# Side-chain replacements in a minibinder against a DUF1569 domain-containing protein

The binder covers a helical surface of a bacterial DUF1569 domain-containing protein, where leucines and other nonpolar side chains lie among several acidic residues. The binder is a 91-residue miniprotein that meets this surface with two helices.

Target sequence: MSAALQLELESMLAQLSKLQSESTAKWGQMTAQRMVEHLADALYMSIGQGDFKLEVPEDRIERMQAWLETDKPMAKDIQVSFATPSTPLRNEEIETAIDEFTEAFLAFLEHYENQPDQTALHPFYGNLNYAQWQKLHTKHFAHHFEQFGLI

Starting binder sequence: MEEEEEEEEEEEILEKIFKRLQRLLPRNWKKFKEFRFWFMREEEEEDDDDDDDDRDEEEEERELLRRTLRKMKILLKVLEKMREKLEELQQ

Predicted structure:
């Protein structure tokens, strides 16, 4: 019985409580702390922070967004130009990275509570609204939580 | 007996998360109190004698504080939800 990821702060922190700085990925080359900072980066992107531009043809966007409505998980070991395993760490330790993730998630919630009709650009999925970002974050966080055995 | 052990493990995890979230409150606690007090006074004082760049800076600072206040309100709701769950486990 697999546990589904709940996009709720307390639930995700309970799962992250199992993570240690030396925890290893089941696939790929990402470190535990890099993974946590990577998730925070996704949250910043979802509220419009950062310099991103569309990296797929515009006529593909409808199909990319339709995928978000499916139950399909993210493919493993996808490499993208805006996130690599070698990206430098921002935090001195994993506990501080988890604090950053927490702040990023609060900012995500506040952003769309205050501006419910806003969208933010994803390089592969185009401009996404709050509901679409929630679905993407759910798939994305589940992918990385599974990558580190948290689920 | 196994249910009691599972509840004790869940309680321990929730307490650790609760303490982590409480630490975020002290990081912003004085600003949160000052913002609520300042925000309430600002709404009551509709004195409009600003007319320059100073007004734009104050508006930016007020918006930043409003965003901070809203994030803290969200965090407090999460903490209240967790407190209720902890009380259920401690019965």
């Amino acid at each position: 019985m697999s546990a589904a990821l709940q996009l709720e702060l307390e639930s995700m922190l309970a799962q992250l409580s199992k993570l240690q700085s030396e925890s290893t990925a089941k696939w790929g080359q990402m470190t535990a702390q890099r993974m946590v900072e990577h998730l925070a980066d996704a949250l910043y992107m979802s509220i419009g922070q950062g310099d991103f531009k569309l990296e797929v043809p515009e006529d593909r966007i409808e199909r990319m967004q339709a995928w978000l409505e499916t139950d399909k998980p993210m493919a493993k070991d996808i490499q993208v130009s805006f996130a690599t395993p070698s990206t430098p760490l921002r935090n001195e330790e994993i506990e501080t990275a988890i604090d950053e993730f927490t702040e990023a998630f609060l900012a995500f919630l506040e952003h769309y509570e205050n501006q419910p009709d806003q969208t933010a650009l994803h390089p592969f999925y185009g401009n996404l609204n709050y509901a679409q970002w929630q679905k993407l974050h759910t798939k994305h966080f589940a992918h990385h939580f599974e990558q580190f055995g948290l689920i | 007996m196994e249910e009691e052990e599972e509840e004790e493990e869940e309680e321990e995890i929730l307490e650790k998360i609760f303490k982590r979230l409480q630490r975020l409150l002290p990081r912003n606690w004085k600003k949160f109190k000052e913002f609520r007090f300042w925000f309430m006074r600002e709404e009551e004082e509709e004195d409009d004698d600003d007319d320059d760049d100073d007004r734009d800076e104050e508006e930016e600072e007020r918006e930043l504080l409003r965003r901070t206040l809203r994030k803290m309100k969200i965090l407090l709701k999460v903490l209240e939800k967790m407190r209720e769950k902890l009380e259920e486990l401690q019965q």

All structures and binding effects here are computed, and should be read as plausible estimates rather than measurements. Each candidate is built on and compared with the working design, the best sequence up to that point. Replacements always refer to the binder.

(1) Our model estimates that L21→M greatly diminishes binding. In the first helix, binder L21 rests against target L13, whereas the methionine candidate has no reliable placement on the target. A longer, more flexible chain may fit this spot less well than branched leucine, even though both are nonpolar.

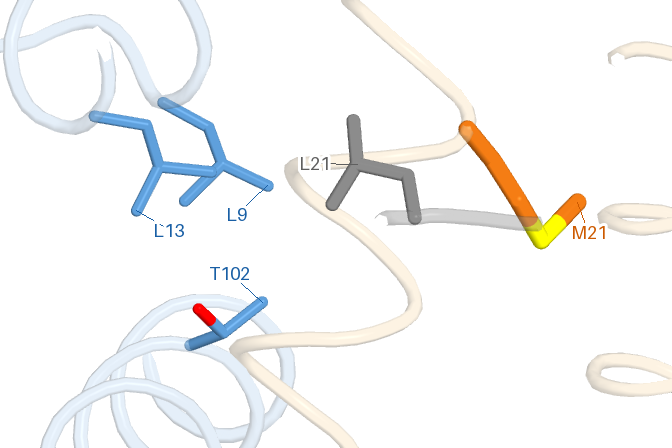
Binder L21→M with target L9, L13 and T102, showing the old side chain in gray, the new one in orange and target residues in blue. These views use one predicted model apiece and draw its polar contacts as dashes; the discussion ignores those that don't recur across predictions.

(2) Computed scoring places L21→A + E63→V + K81→E far below the working design. No dependable pose emerges. Alanine shortens the side chain that meets target L13, and glutamate puts a like charge where binder K81 pairs with target E10. Either could be costly, while binder E63 has no stable contact to lose.

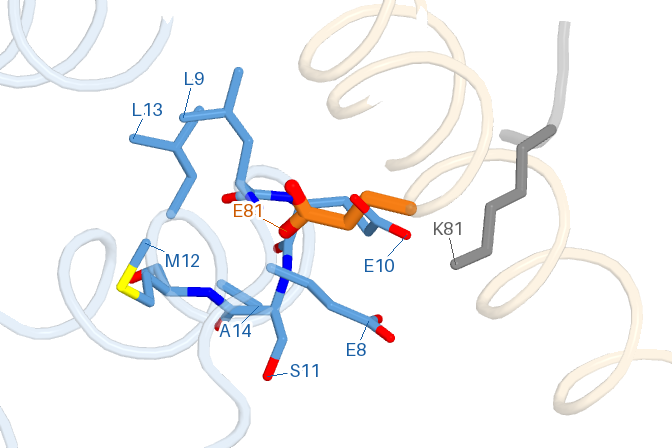
Binder K81→E with the target stretch from E8 to A14.

(3) L24→D + I74→V + K81→E, placed in the working design, is predicted to weaken binding sharply. Originally, binder L24 meets target T102, binder I74 lies against target L109 and E110, and binder K81 pairs with target E10. The new arrangement is uncertain, but two added carboxylates facing an acidic surface plausibly cause repulsion.

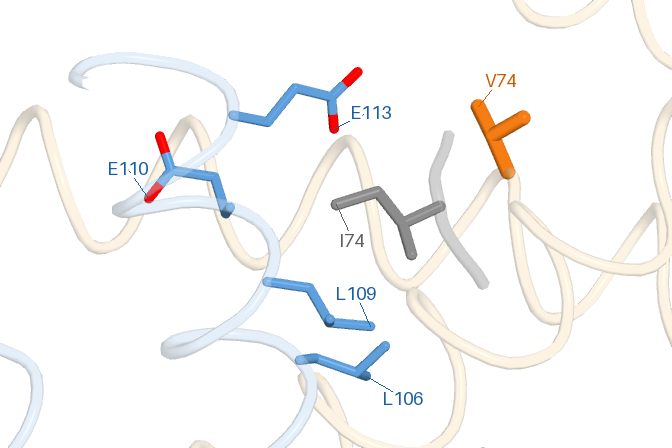
Binder I74→V with target L106, L109, E110 and E113.

(4) For V78→L + K81→R, the predicted outcome is a large loss of affinity. Both positions face target E10 from the second helix, the valine grazing it and the lysine forming a salt bridge. Charge is preserved, so crowding by larger side chains is one possible cause, though there is no trustworthy pose to confirm it.

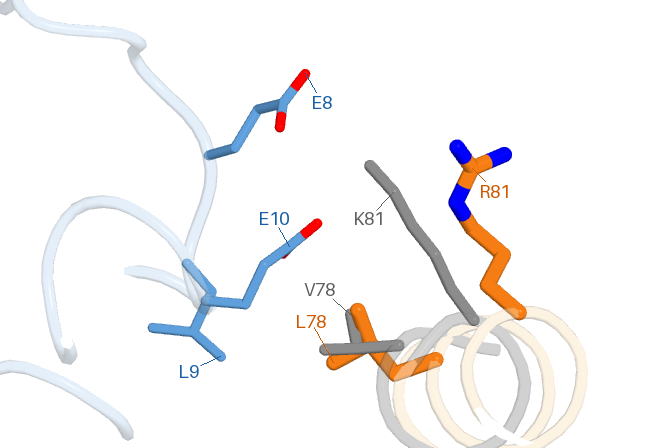
Binder V78→L + K81→R with target E8, L9 and E10.

(5) The model estimates that R27→A greatly reduces binding. Binder R27 has no persistent target contact in the starting design, yet the candidate cannot be placed with confidence. The contacts do not explain this result.

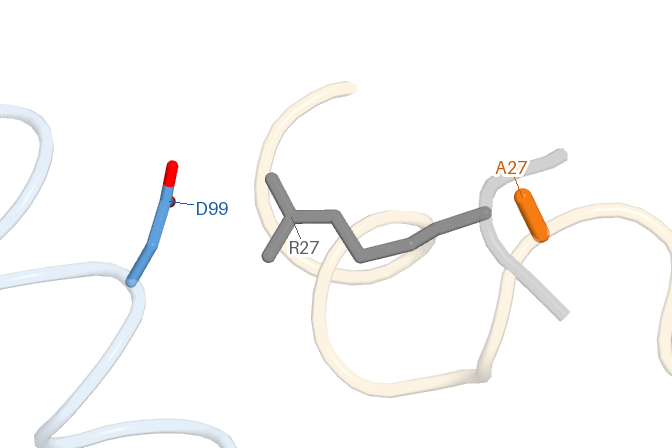
Binder R27→A with target D99.

(6) Scoring of the modelled R20→K + I74→N candidate puts it well below the working design. Binder R20 lies against target L13 and I98, forms salt bridges with target E95 and D99, and hydrogen-bonds to the E95 backbone. Lysine may not reproduce that network, and polar asparagine may suit target L109 poorly, but the candidate's pose is unresolved.

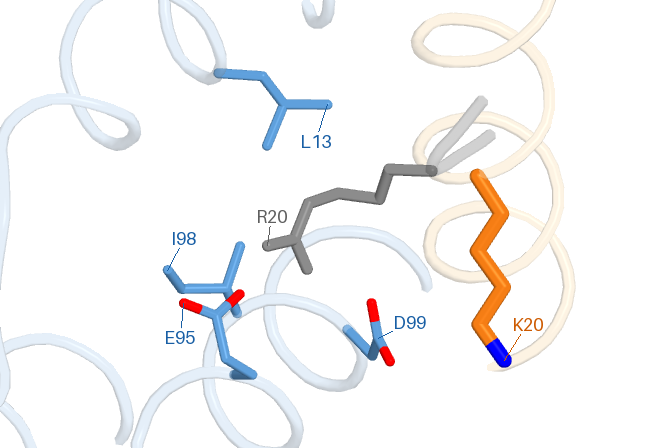
Binder R20→K with target L13, E95, I98 and D99.

(7) Introducing I17→D + K71→V shifts predicted binding steeply downward. Binder I17 covers target L13 and A14, while binder K71 runs along target L106, A107 and E110. No convincing complex remains, perhaps because aspartate brings charge to a nonpolar patch or because valine lacks lysine's reach and charge.

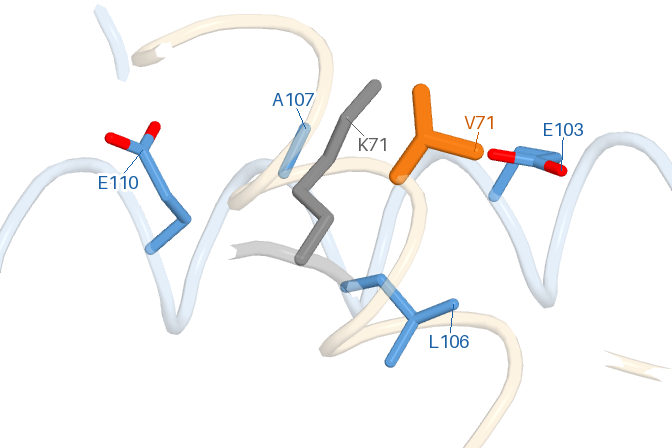
Binder K71→V with target E103, L106, A107 and E110.

(8) For R20→I + L75→Q, a large drop in affinity is expected. Isoleucine cannot make the arginine's salt bridges to target E95 and D99, and glutamine puts a polar group where binder L75 meets target L106. The binding mode is uncertain, and the two effects cannot be separated.

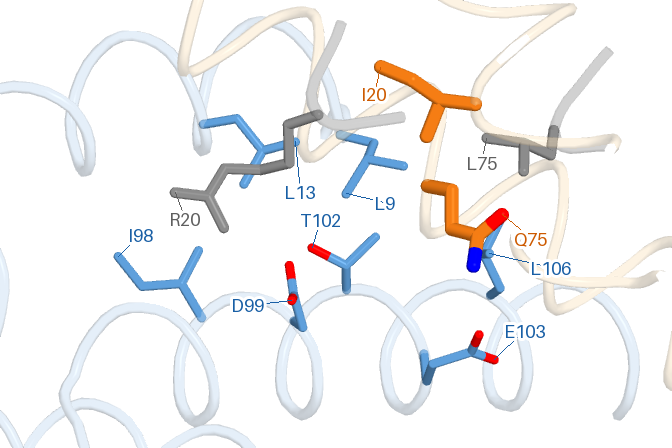
Binder R20→I + L75→Q with target residues including L13, I98, D99 and L106.

(9) Our model suggests that L24→Q + R70→K greatly diminishes binding. Binder L24 touches target T102, and binder R70 contacts target N114 while forming a salt bridge with target E110. The candidate lacks a reliable pose. Added polarity at position 24 or the loss of arginine's broad charged group could be responsible.

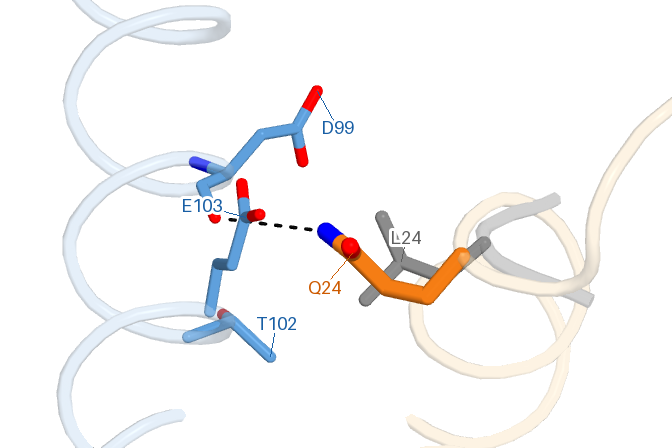
Binder L24→Q with target D99, T102 and E103.

(10) The calculation ranks R20→T + V78→S far below the working design, which is still the starting sequence. No secure placement is found. Threonine cannot supply the salt bridges to target E95 and D99, whereas serine replaces a valine that only brushes target E10.

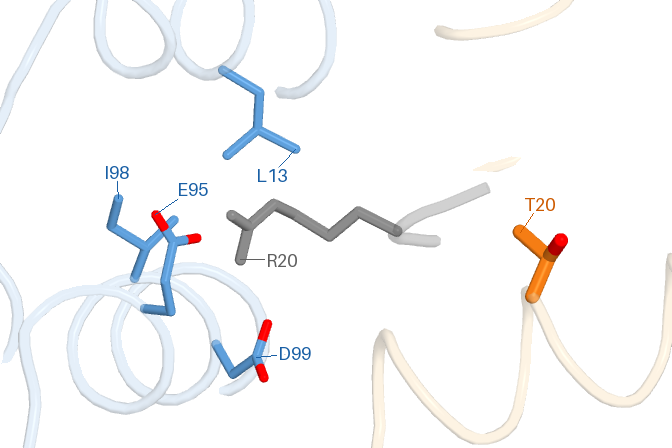
Binder R20→T with target L13, E95, I98 and D99.

(11) V78→S, placed alone in the working design, shifts predicted binding favorably and is carried forward. Serine turns a marginal contact with target E10 into a hydrogen bond, suggesting that a small polar group suits this spot. Elsewhere, binder K16 gains a hydrogen bond to the backbone of target S17 and binder L24 reaches target D99, while binder L21 loses touch with target L13. The comparison points to R20→T as the liability in candidate 10.

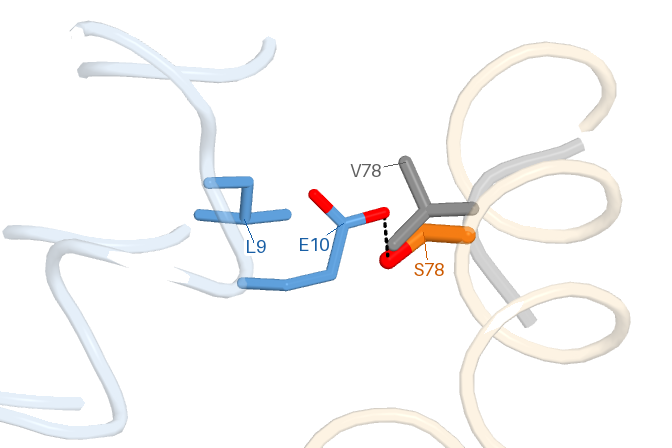
Binder V78→S with target L9 and E10.

(12) For I17→A + L75→V, the prediction is a large loss of affinity. Both replacements trim nonpolar side chains, one facing target L13 and A14 and the other facing target L106. Poorer coverage of these residues is a likely cause, although the new contacts cannot be assigned.

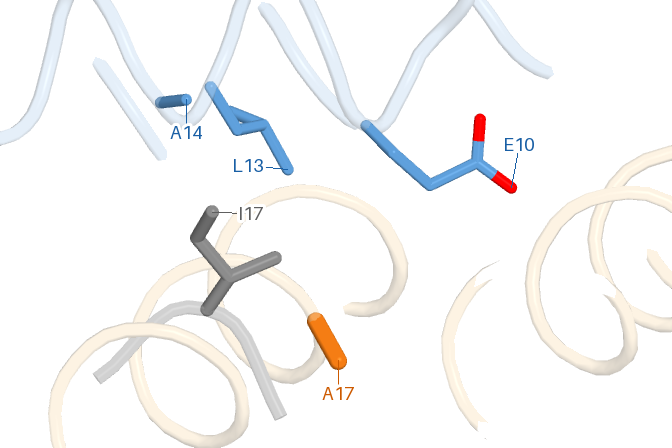
Binder I17→A with target E10, L13 and A14.

(13) Our model estimates that I17→V + M72→Q boosts binding, and both replacements are kept. Valine preserves the contacts with target L13 and A14, and binder L21 regains target L13. Binder position 72 has no lasting target contact before or after. A slightly smaller branched residue may let the first helix settle better, but neither replacement is tested alone.

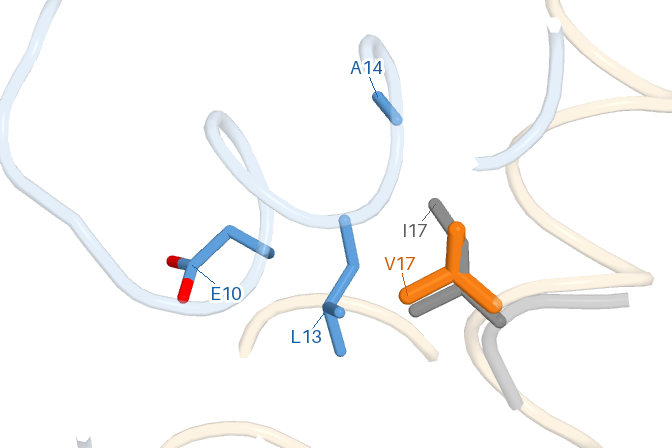
Binder I17→V with target E10, L13 and A14.

(14) Computed scoring places R20→T + L24→V + E46→A above the working design, and all three are carried forward. Threonine retains only the contact with target L13, but binder R23 now forms a salt bridge with target E95 and touches target D99. Binder V24 sits against target D99 and T102, while loop position 46 makes no regular contact in either form. Binder R23 appears to take over part of the former arginine's role. Threonine is thus tolerated here, unlike in candidate 10, presumably because the rest of the sequence differs.

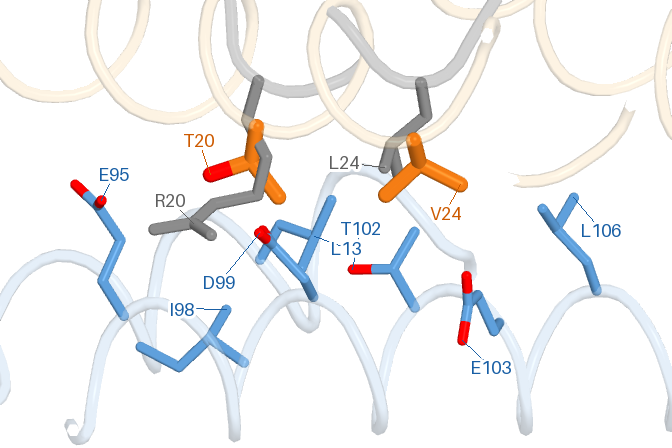
Binder R20→T + L24→V with target residues including L13, E95, D99 and T102.

(15) L75→V, introduced into the working design, is expected to weaken binding greatly. Valine still touches target L106, and binder V24 gains a contact with target E103, so lost contacts do not account for the result. Leucine's extra length may simply give a closer fit.

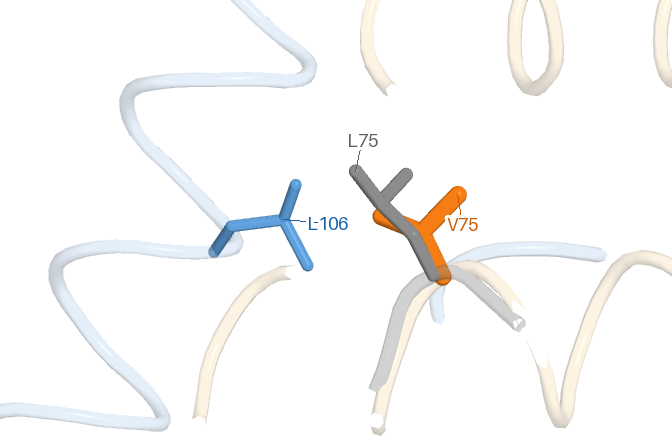
Binder L75→V with target L106.

(16) For R27→K + E63→R + R67→A, the predicted outcome is a large loss of affinity. In the working design, binder R27 forms a salt bridge with target E103, whereas lysine only skims target D99 and E103. Binder position 63 still grazes target N114, and position 67 still meets target E110. The salt bridges from binder R23 to target E95 and from binder K81 to target E10 also disappear, suggesting a wider disturbance of charge pairing.

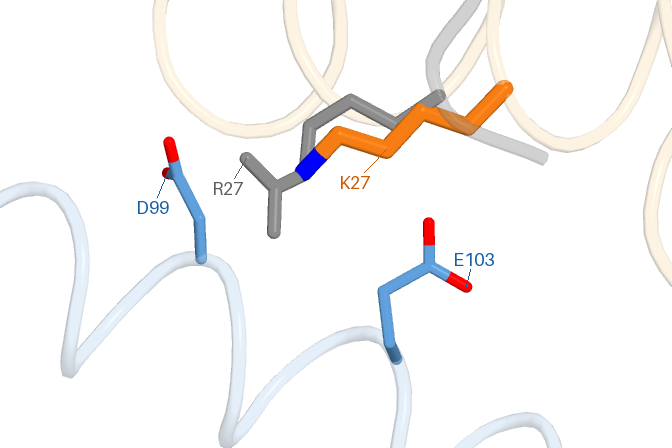
Binder R27→K with target D99 and E103.

The best design overall is candidate 14, which carries I17→V + R20→T + L24→V + E46→A + M72→Q + V78→S. It is predicted to bind far better than the starting sequence, and its interface is modelled with confidence.

Final binder sequence: MEEEEEEEEEEEILEKVFKTLQRVLPRNWKKFKEFRFWFMREEEEADDDDDDDDRDEEEEERELLRRTLRKQKILLKSLEKMREKLEELQQ

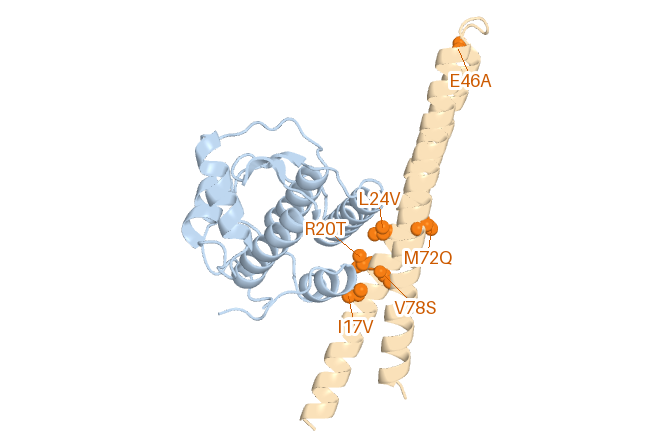
The whole final complex, with the target in pale blue, the binder in pale orange and side chains that differ from the start as orange spheres.

Against this target, the predictions favor branched nonpolar side chains of the appropriate size over the exposed leucines. Binder V17 and L21 cover target L13, while binder I74 and L75 cover target L106, with I74 also reaching target L109. Single replacements support leucine over methionine at position 21 and over valine at position 75. Valine at positions 17 and 24 is supported only in combination with other changes.

Around these contacts, the predictions favor partners for the target's carboxylates. Binder R23 pairs with target E95 and D99, binder R27 and K31 with target E103, and binder R70 with target E110. Target E10 takes both a salt bridge from binder K81 and a hydrogen bond from the small hydroxyl side chain of binder S78.

The predictions, mostly from combined replacements, argue against acidic residues at binder positions 17, 24 and 81, polar residues at 74 and 75, and extra bulk beside target E10. They also disfavor removing an interface arginine unless another residue can take over its charge pairing.